Side-chain replacements in a minibinder against a Sphingomonadaceae copper-binding protein

The surface that the binder covered on this Sphingomonadaceae copper-binding protein centred on a strand of alternating methionines and threonines and on two loops, one bearing a tryptophan and a proline. Two lysines added positive charge, and a helix near the target's amino terminus completed the site.

Target sequence: MKATFSMRAAFMLLVTPIAASALAQGSRPAASAVKSGSGSGTITAVDAKGGTVTIKHGPIPTIGWPAMTMTFRASPPTLLKGLRSGQRVAFTAKAKGMTAEVTAISPH

Starting binder, 90 residues: SSEEEREKLEDMIMLLIQIAIEIIKMKDPEIVKKNMRAALRVYRRILKAAKGNPEALAEARKLFLAGYESYKKVANDPELSKEAEAALAA

Predicted starting complex, target first:
């Protein structure tokens, strides 16, 4: 039952939005390491104010992601400068815990 | 090794969380259907990988169900809904 404790905490964060600071206080090993992978796809929306981009992408095998449409936070947000819906892009995604970020993104 | 198997299971559960969040946030029926299909594929992998781990299965089921309930509010795909219901029953 040892792995159960860390998985419960992670799941409660999703289901109960007020639980994020409890994990920081608990000081447990991260459930998974930061993983990254390269993907390609088409931008379906850019929210420059919010610093996010939505991409309809193909599979990203290095992190086990199937083809899907996902909203990424851009890190840094300036990566989104000049990007528009409809552009084909190549990008680098990082997945850490419950967050998904793009750390590099460029038009084809 | 069992450490690699546990790490893979944890990664699949984190991915299911991310997909469920996207389903809950999205309002476009076609995007939601596509992401719900991705969630179903990941959930089926978890069902196989987490045999003998009832806490992981229960947590994964709660996540998949949350995405499925949100999907039902936005989209109508009888085949996908039937498959999702079957996976929830397993």
């Amino acid at each position: 039952m040892k792995a159960t404790f860390s998985m419960r905490a992670a799941f409660m964060l999703l289901v109960t939005p007020i639980a994020a600071s409890a994990l920081a206080q608990g000081s447990r090993p991260a459930a998974s390491a930061v993983k990254s992978g390269s993907g390609s796809g088409t931008i379906t929306a850019v929210d420059a104010k919010g610093g996010t981009v939505t991409i309809k992408h193909g599979p990203i095998p290095t992190i086990g992601w199937p083809a899907m449409t996902m909203t990424f936070r851009a890190s840094p947000p300036t990566l989104l400068k000049g990007l528009r819906s409809g552009q084909r892009v190549a990008f680098t995604a990082k997945a850490k815990g419950m967050t998904a970020e793009v750390t590099a993104i460029s038009p084809h | 090794s069992s450490e690699e198997e546990r790490e893979k299971l944890e990664d699949m559960i984190m991915l299911l969380i991310q997909i469920a969040i996207e389903i809950i946030k999205m309002k476009d029926p076609e995007i939601v259907k596509k992401n719900m299909r991705a969630a179903l594929r990941v959930y089926r992998r978890i069902l196989k990988a987490a045999k003998g781990n009832p806490e992981a299965l229960a947590e994964a089921r709660k996540l998949f169900l949350a995405g499925y309930e949100s999907y039902k509010k936005v989209a109508n795909d009888p085949e996908l809904s039937k498959e999702a219901e079957a996976a929830l029953a397993a």

Every complex described here was a computer model, and every outcome a prediction drawn from it rather than a measurement.

At the start, binder helix 1 lay against target Lys35, Trp65, Met68, Met70, Thr71 and Gly97 to Thr99. Helix 2 met target Lys56, Pro66, Met68 and Thr69, while helix 3 reached target Arg8 and Phe11. Each design made one replacement in the running best, initially the starting binder, and was compared with it.

Design 1. The replacement p.Arg6Gly, in helix 1, left the modelled interaction about as strong as before. Neither residue made a lasting contact with the target, and although the binder shifted, the starting sequence remained the running best.

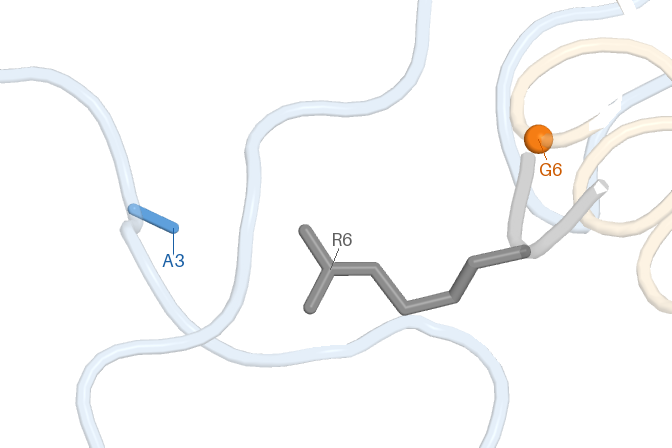
Close-up of p.Arg6Gly with target Ala3, showing the old side chain in gray, the new in orange and the target in blue. These views use one predicted model apiece and draw its polar contacts as dashes; the text goes by what most predictions agree on, which may be fewer bonds.

Design 2. With p.Glu55Ile, in helix 3, predicted binding was essentially unchanged. Glutamate had no steady partner, and isoleucine only grazed target Gln25, probably burying too little nonpolar surface to matter.

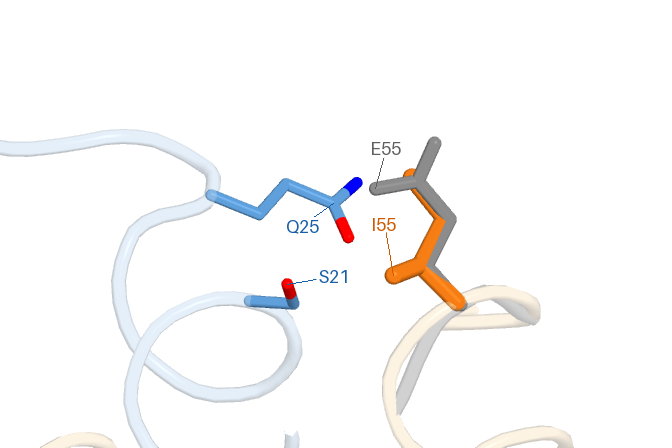
The p.Glu55Ile site with target Ser21 and Gln25, the old binder overlaid on the new pose.

Design 3. At the same position, p.Glu55Leu was predicted neither to boost nor to diminish binding. Leucine found no consistent contact, and small rearrangements elsewhere brought no net benefit. The binder kept Glu55.

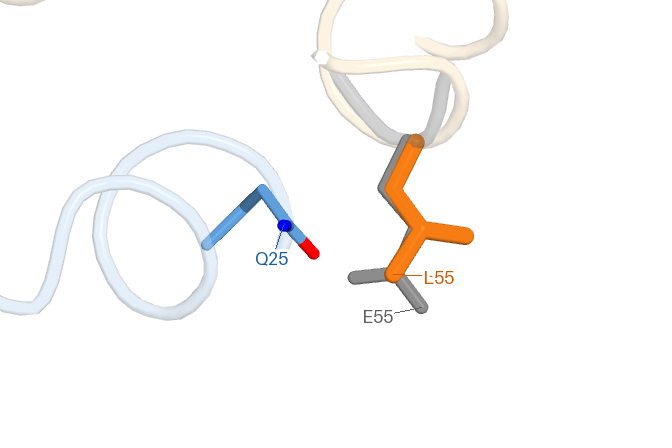
The p.Glu55Leu site with target Gln25, the old binder overlaid on the new pose.

Design 4. With p.Lys34Glu, in helix 2, the modelled interaction got much stronger. The binder's lysine had rested against target Lys56, placing two positive charges together. In a shifted pose, glutamate formed a salt bridge with that residue, packed against target Met68 and hydrogen-bonded to target Thr69. Exchanging a repulsion for several attractions plausibly explained the gain, and this design became the running best.

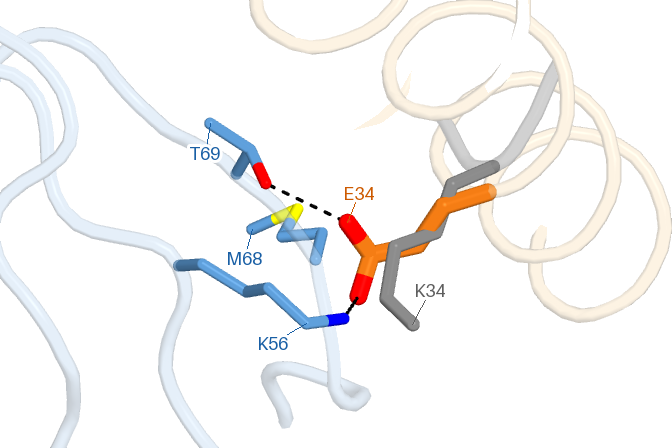
The p.Lys34Glu site with target Lys56, Met68 and Thr69.

Design 5. In helix 1, p.Met14Asn was predicted to boost binding. Both side chains lay against Gly97 and Met98 of a target loop, so the contacts did not explain the difference, although the pose moved. Asn14 was carried forward with Glu34 in the new running best.

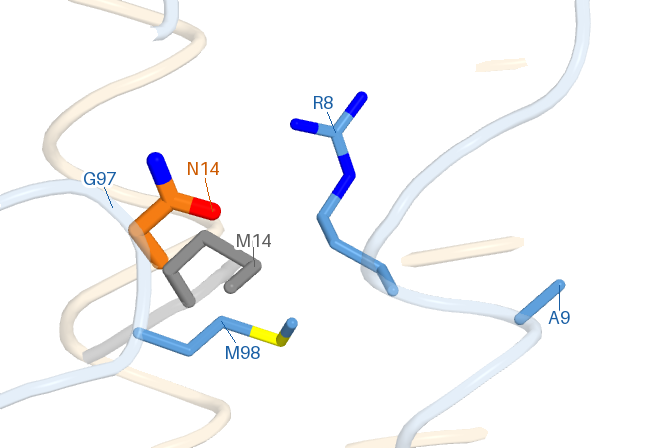
The p.Met14Asn site with target Arg8, Ala9, Gly97 and Met98.

Design 6. The modelled interaction held steady after p.Glu10Asp, in helix 1. Glutamate had formed salt bridges with target Arg8 and Arg28, whereas the shorter aspartate kept only the first. Elsewhere, binder Ala66 came against target Phe11. The second bridge was apparently dispensable or compensated for.

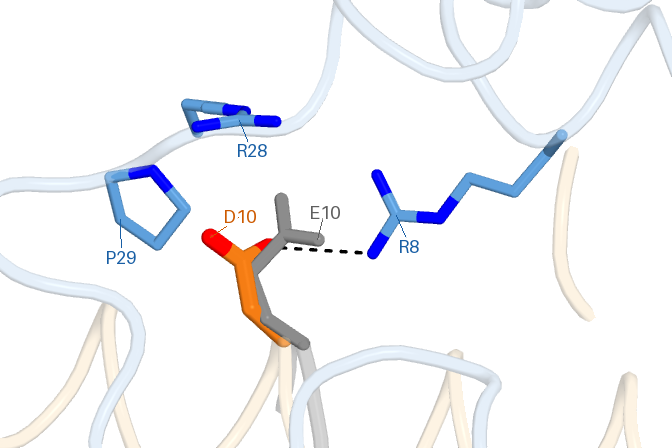
The p.Glu10Asp site with target Arg8, Arg28 and Pro29.

Design 7. Removing the same charge with p.Glu10Gln made little difference to predicted binding. Glutamine lost both salt bridges and merely brushed target Ser27. Exposed ion pairs often contribute little because water competes for them, which could account for both results at this position. Glu10 stayed in the binder.

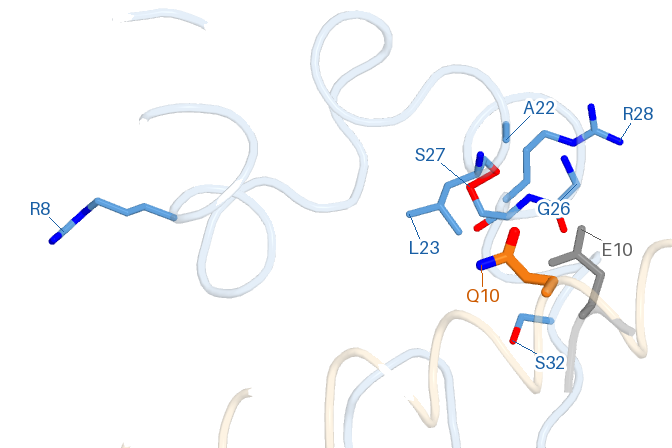
The p.Glu10Gln site with target residues including Arg8, Ser27 and Arg28.

Design 8. In helix 2, p.Glu34Tyr left the modelled interaction at about the same strength. The salt bridge to target Lys56 and the hydrogen bond to target Thr69 disappeared. Tyrosine instead lay against target Lys56, Ala67 and Met68 and hydrogen-bonded to the backbone of target His57, apparently an even exchange. It was not carried forward.

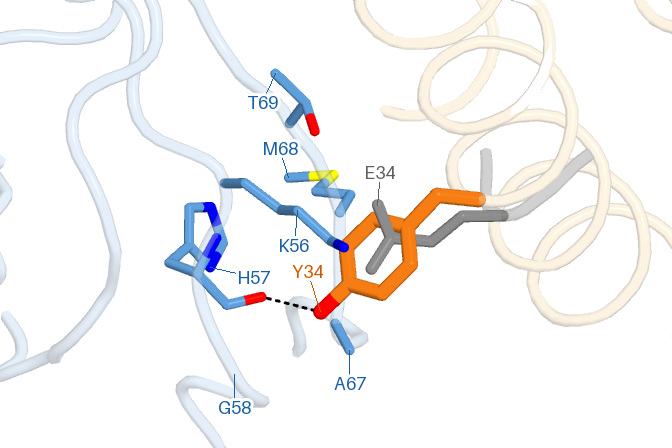
The p.Glu34Tyr site with target residues including Lys56, His57, Ala67 and Met68.

Design 9. With p.Glu34Arg, predicted binding stayed level with that of the running best. Arginine put a positive charge back beside target Lys56, yet it made the same packing contacts as tyrosine and also bonded to the backbone of target His57. Charge alone therefore seemed not to govern this position. Glutamate, tyrosine and arginine each made a hydrogen bond, which the original lysine had lacked.

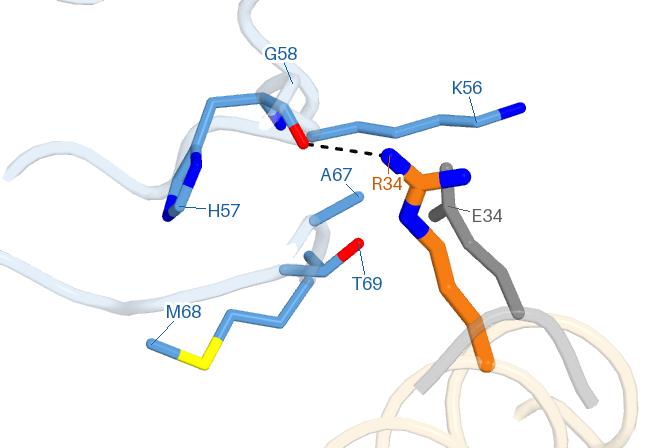
The p.Glu34Arg site with target residues including Lys56, His57, Ala67 and Met68.

Design 10. The replacement p.Glu22Lys, in helix 1, was predicted to diminish binding. Glutamate had packed against target Met70 and Thr71, bonding to both the side chain and the backbone of the threonine. Lysine kept the methionine contact and the side-chain bond but lost the rest, and binder Gln18 lost its bond to the backbone of target Met98. The longer, positive side chain may have fitted poorly against the strand.

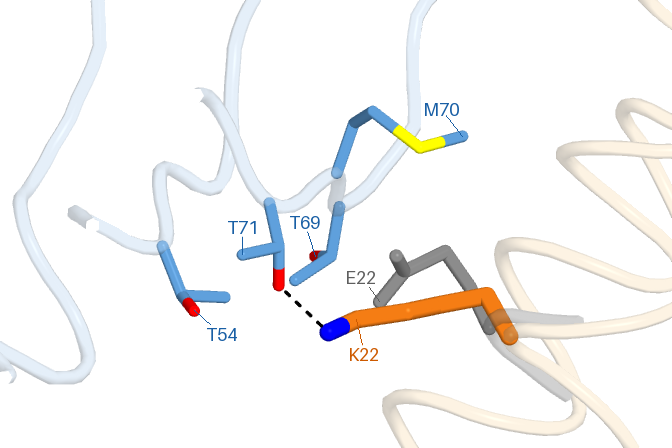
The p.Glu22Lys site with target Thr54, Thr69, Met70 and Thr71.

Design 11. After p.Glu34Leu, the modelled interaction got weaker. Leucine touched target Lys56, Ala67 and Met68, as tyrosine and arginine had, but could replace neither glutamate's salt bridge nor its hydrogen bond. This supported the inference that the position needed a polar bond as well as packing, and the binder retained Glu34.

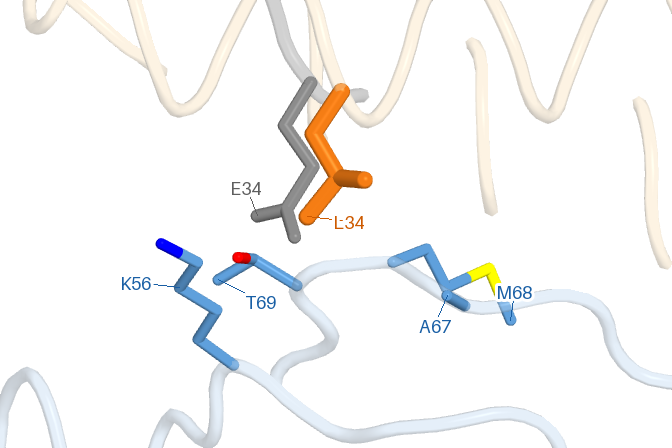
The p.Glu34Leu site with target Lys56, Ala67, Met68 and Thr69.

Design 12. In helix 1, p.Glu22Ala had no clear effect on predicted binding. Alanine gave up both hydrogen bonds to target Thr71 and only skimmed target Thr69 and Met70. Those bonds thus appeared inessential, and losing one could not by itself explain the result with lysine.

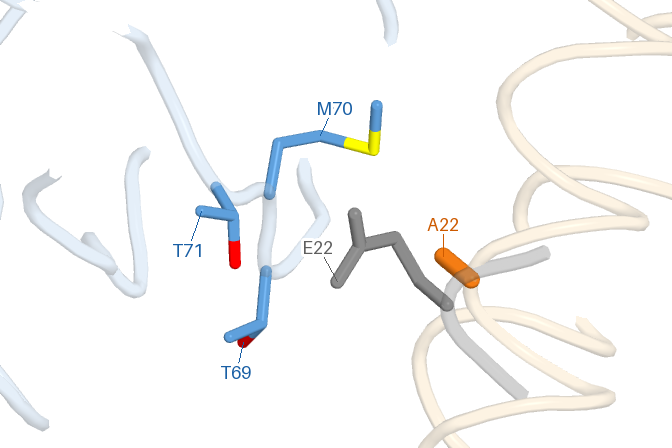
The p.Glu22Ala site with target Thr69, Met70 and Thr71.

Design 13. The modelled interaction got weaker with p.Glu22Tyr. The ring lay across target Thr69, Met70 and Thr71, keeping a hydrogen bond to the last side chain but not to its backbone, and the binder shifted. Since alanine was tolerated and lysine and tyrosine were not, excess length or bulk was a plausible cause. Glu22 remained in the running best.

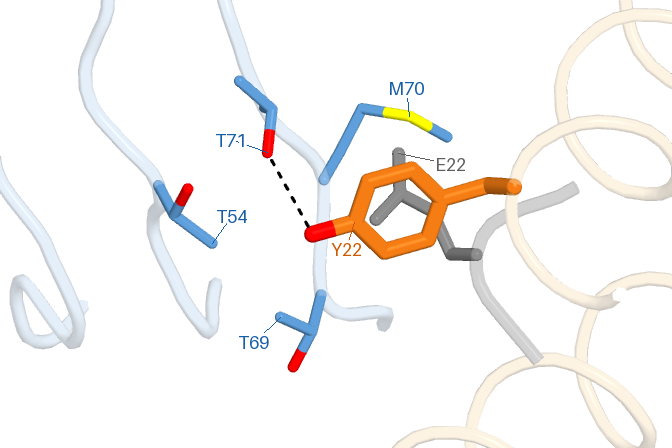
The p.Glu22Tyr site with target Thr54, Thr69, Met70 and Thr71.

Design 14. Within helix 1, p.Leu15Pro was predicted to diminish binding sharply. Leucine had rested on target Trp65, whereas proline met target Gly64. As the pose changed, binder Asn14 left target Gly97 and binder Gln18 left target Met98, and new contacts elsewhere did not compensate. Proline lacks the backbone amide hydrogen that a helix uses, so distortion may have added to the cost of the lost packing.

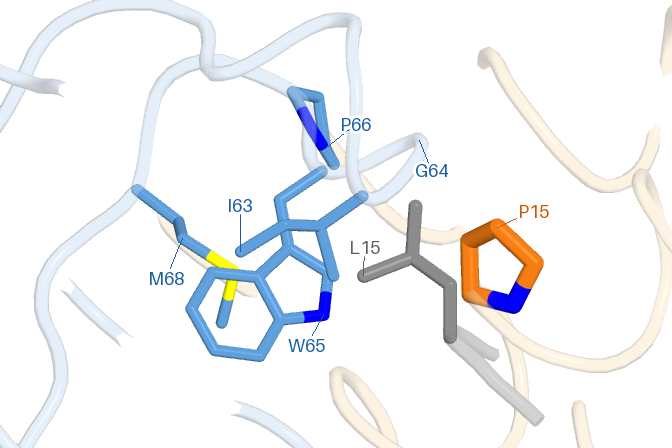
The p.Leu15Pro site with target residues including Gly64, Trp65 and Pro66.

Design 15. Predicted binding was much the same after p.Ile13Gln, also in helix 1. Isoleucine had leaned on target Arg8, while glutamine had no regular partner, suggesting that this contact contributed little.

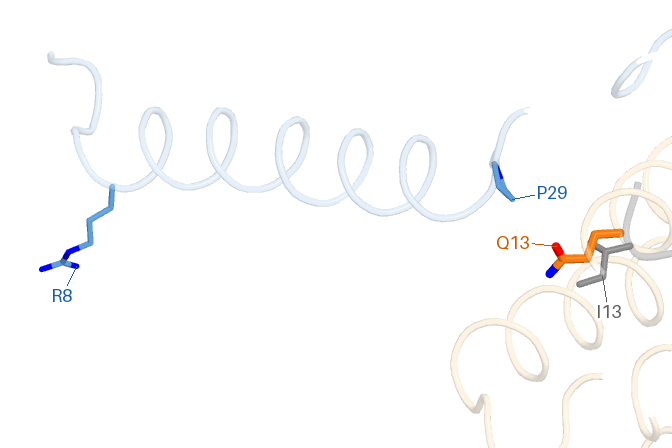
The p.Ile13Gln site with target Arg8 and Pro29.

Design 16. With p.Ala38Val, in helix 2, the modelled interaction got much weaker. Both residues packed against target Pro66 and Met68, but with valine the pose shifted. Binder Glu34 lost its contact with target Met68 and its hydrogen bond to target Thr69, and binder Asn35 no longer packed against that threonine. The two extra methyl groups probably wedged the helix away from a close fit, and alanine was retained.

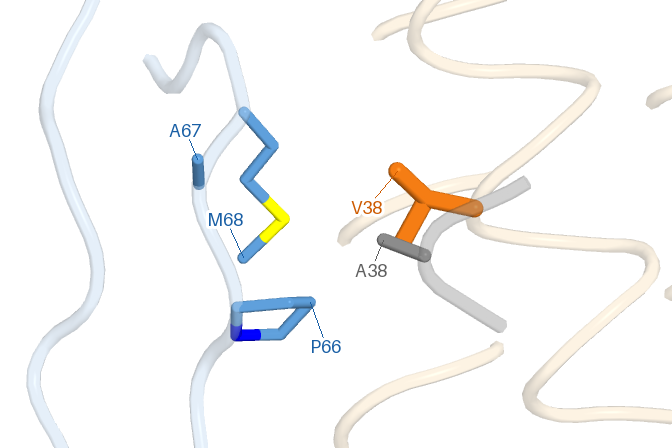
The p.Ala38Val site with target Pro66, Ala67 and Met68.

Design 17. The replacement p.Gln18Met, in helix 1, was predicted to boost binding. Glutamine had touched target Met98 and hydrogen-bonded to the backbone there and at Thr99. Methionine gave up those bonds and nestled against target Met70, Met98 and Thr99. A flexible nonpolar chain probably suited this methionine-rich patch, being less costly to remove from water than an amide. This design became the running best.

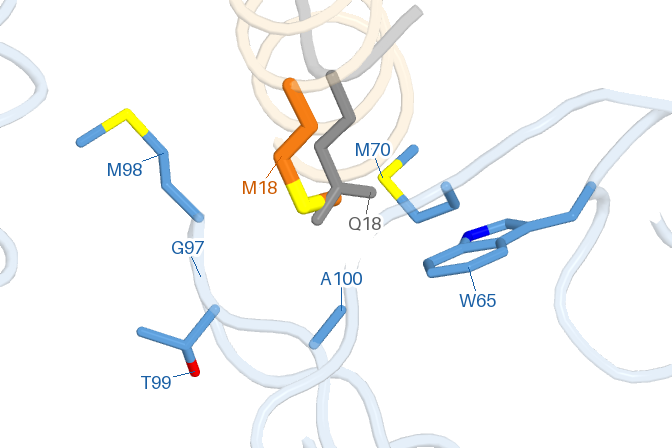
The p.Gln18Met site with target residues including Met70, Met98 and Thr99.

Design 18. The modelled interaction was about as strong with p.Asp11Gln, in helix 1, as without it. A salt bridge to target Lys35 gave way to simple packing against the same residue, suggesting that the charge was not required. The binder kept Asp11.

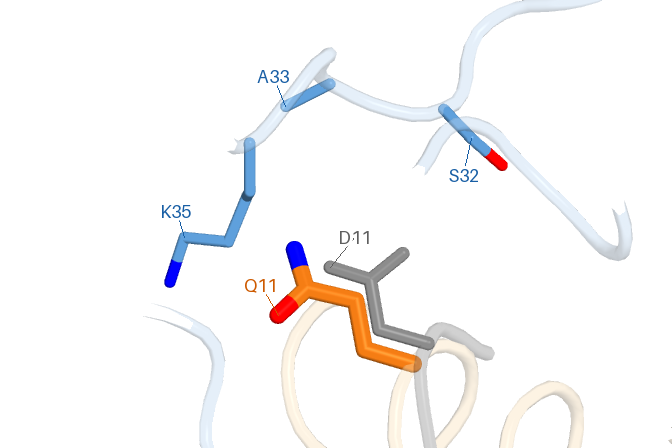
The p.Asp11Gln site with target Ser32, Ala33 and Lys35.

Design 19. In helix 3, p.Lys62Glu left predicted binding roughly where it had been. Neither side chain engaged the target consistently, which probably explained why reversing the charge mattered so little, and the running best stood.

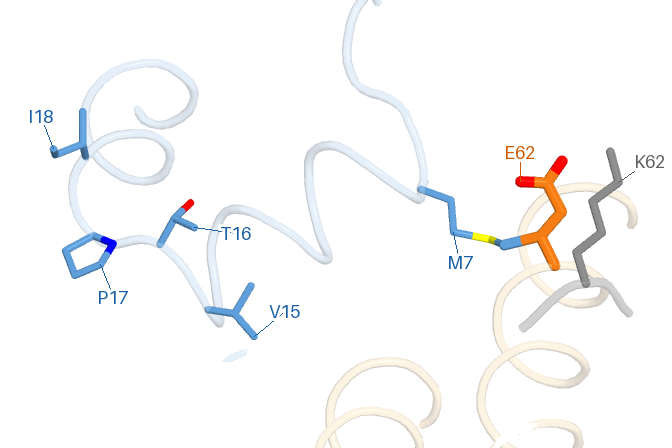
The p.Lys62Glu site with target residues including Met7, Val15 and Thr16.

The best overall was design 17, which combined p.Met14Asn, p.Gln18Met and p.Lys34Glu. Its interface was modelled with confidence, and it was predicted to bind far more strongly than the starting binder.

Final binder: SSEEEREKLEDMINLLIMIAIEIIKMKDPEIVKENMRAALRVYRRILKAAKGNPEALAEARKLFLAGYESYKKVANDPELSKEAEAALAA

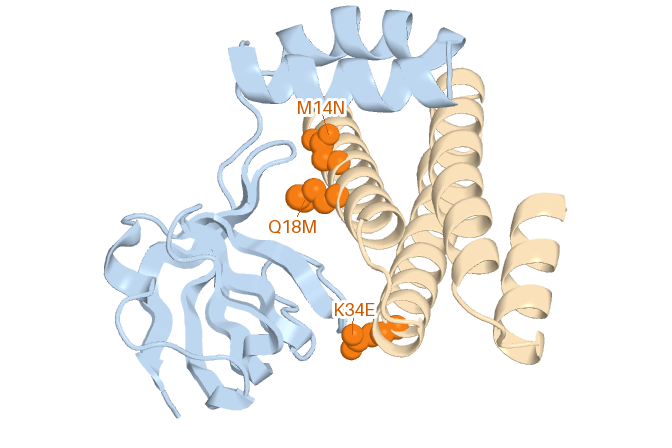
The whole final complex, with the target in pale blue, the binder in pale orange and the side chains that differ from the start as orange spheres.

Taken together, the predictions favored a binder that laid nonpolar side chains over the target's tryptophan, proline and methionines. Binder Leu15 covered target Trp65, binder Met18 met target Met70 and Met98, and the small binder Ala38 sat against target Pro66 and Met68. Binder Ile19, Ile31, Asn35 and Val42 also lined this surface but were never varied. Beside target Lys56, binder position 34 fared best with a side chain that both packed and made a hydrogen bond, whether glutamate, tyrosine or arginine. Asparagine was preferred to methionine at position 14, for unclear reasons, and position 22 accepted glutamate or alanine.

The replacements tried at binder positions 6, 10, 11, 13, 55 and 62 mattered little, even where they removed salt bridges. The predictions argued against proline at position 15, lysine or tyrosine at 22, lysine or leucine at 34, and even the modest added bulk of valine at 38.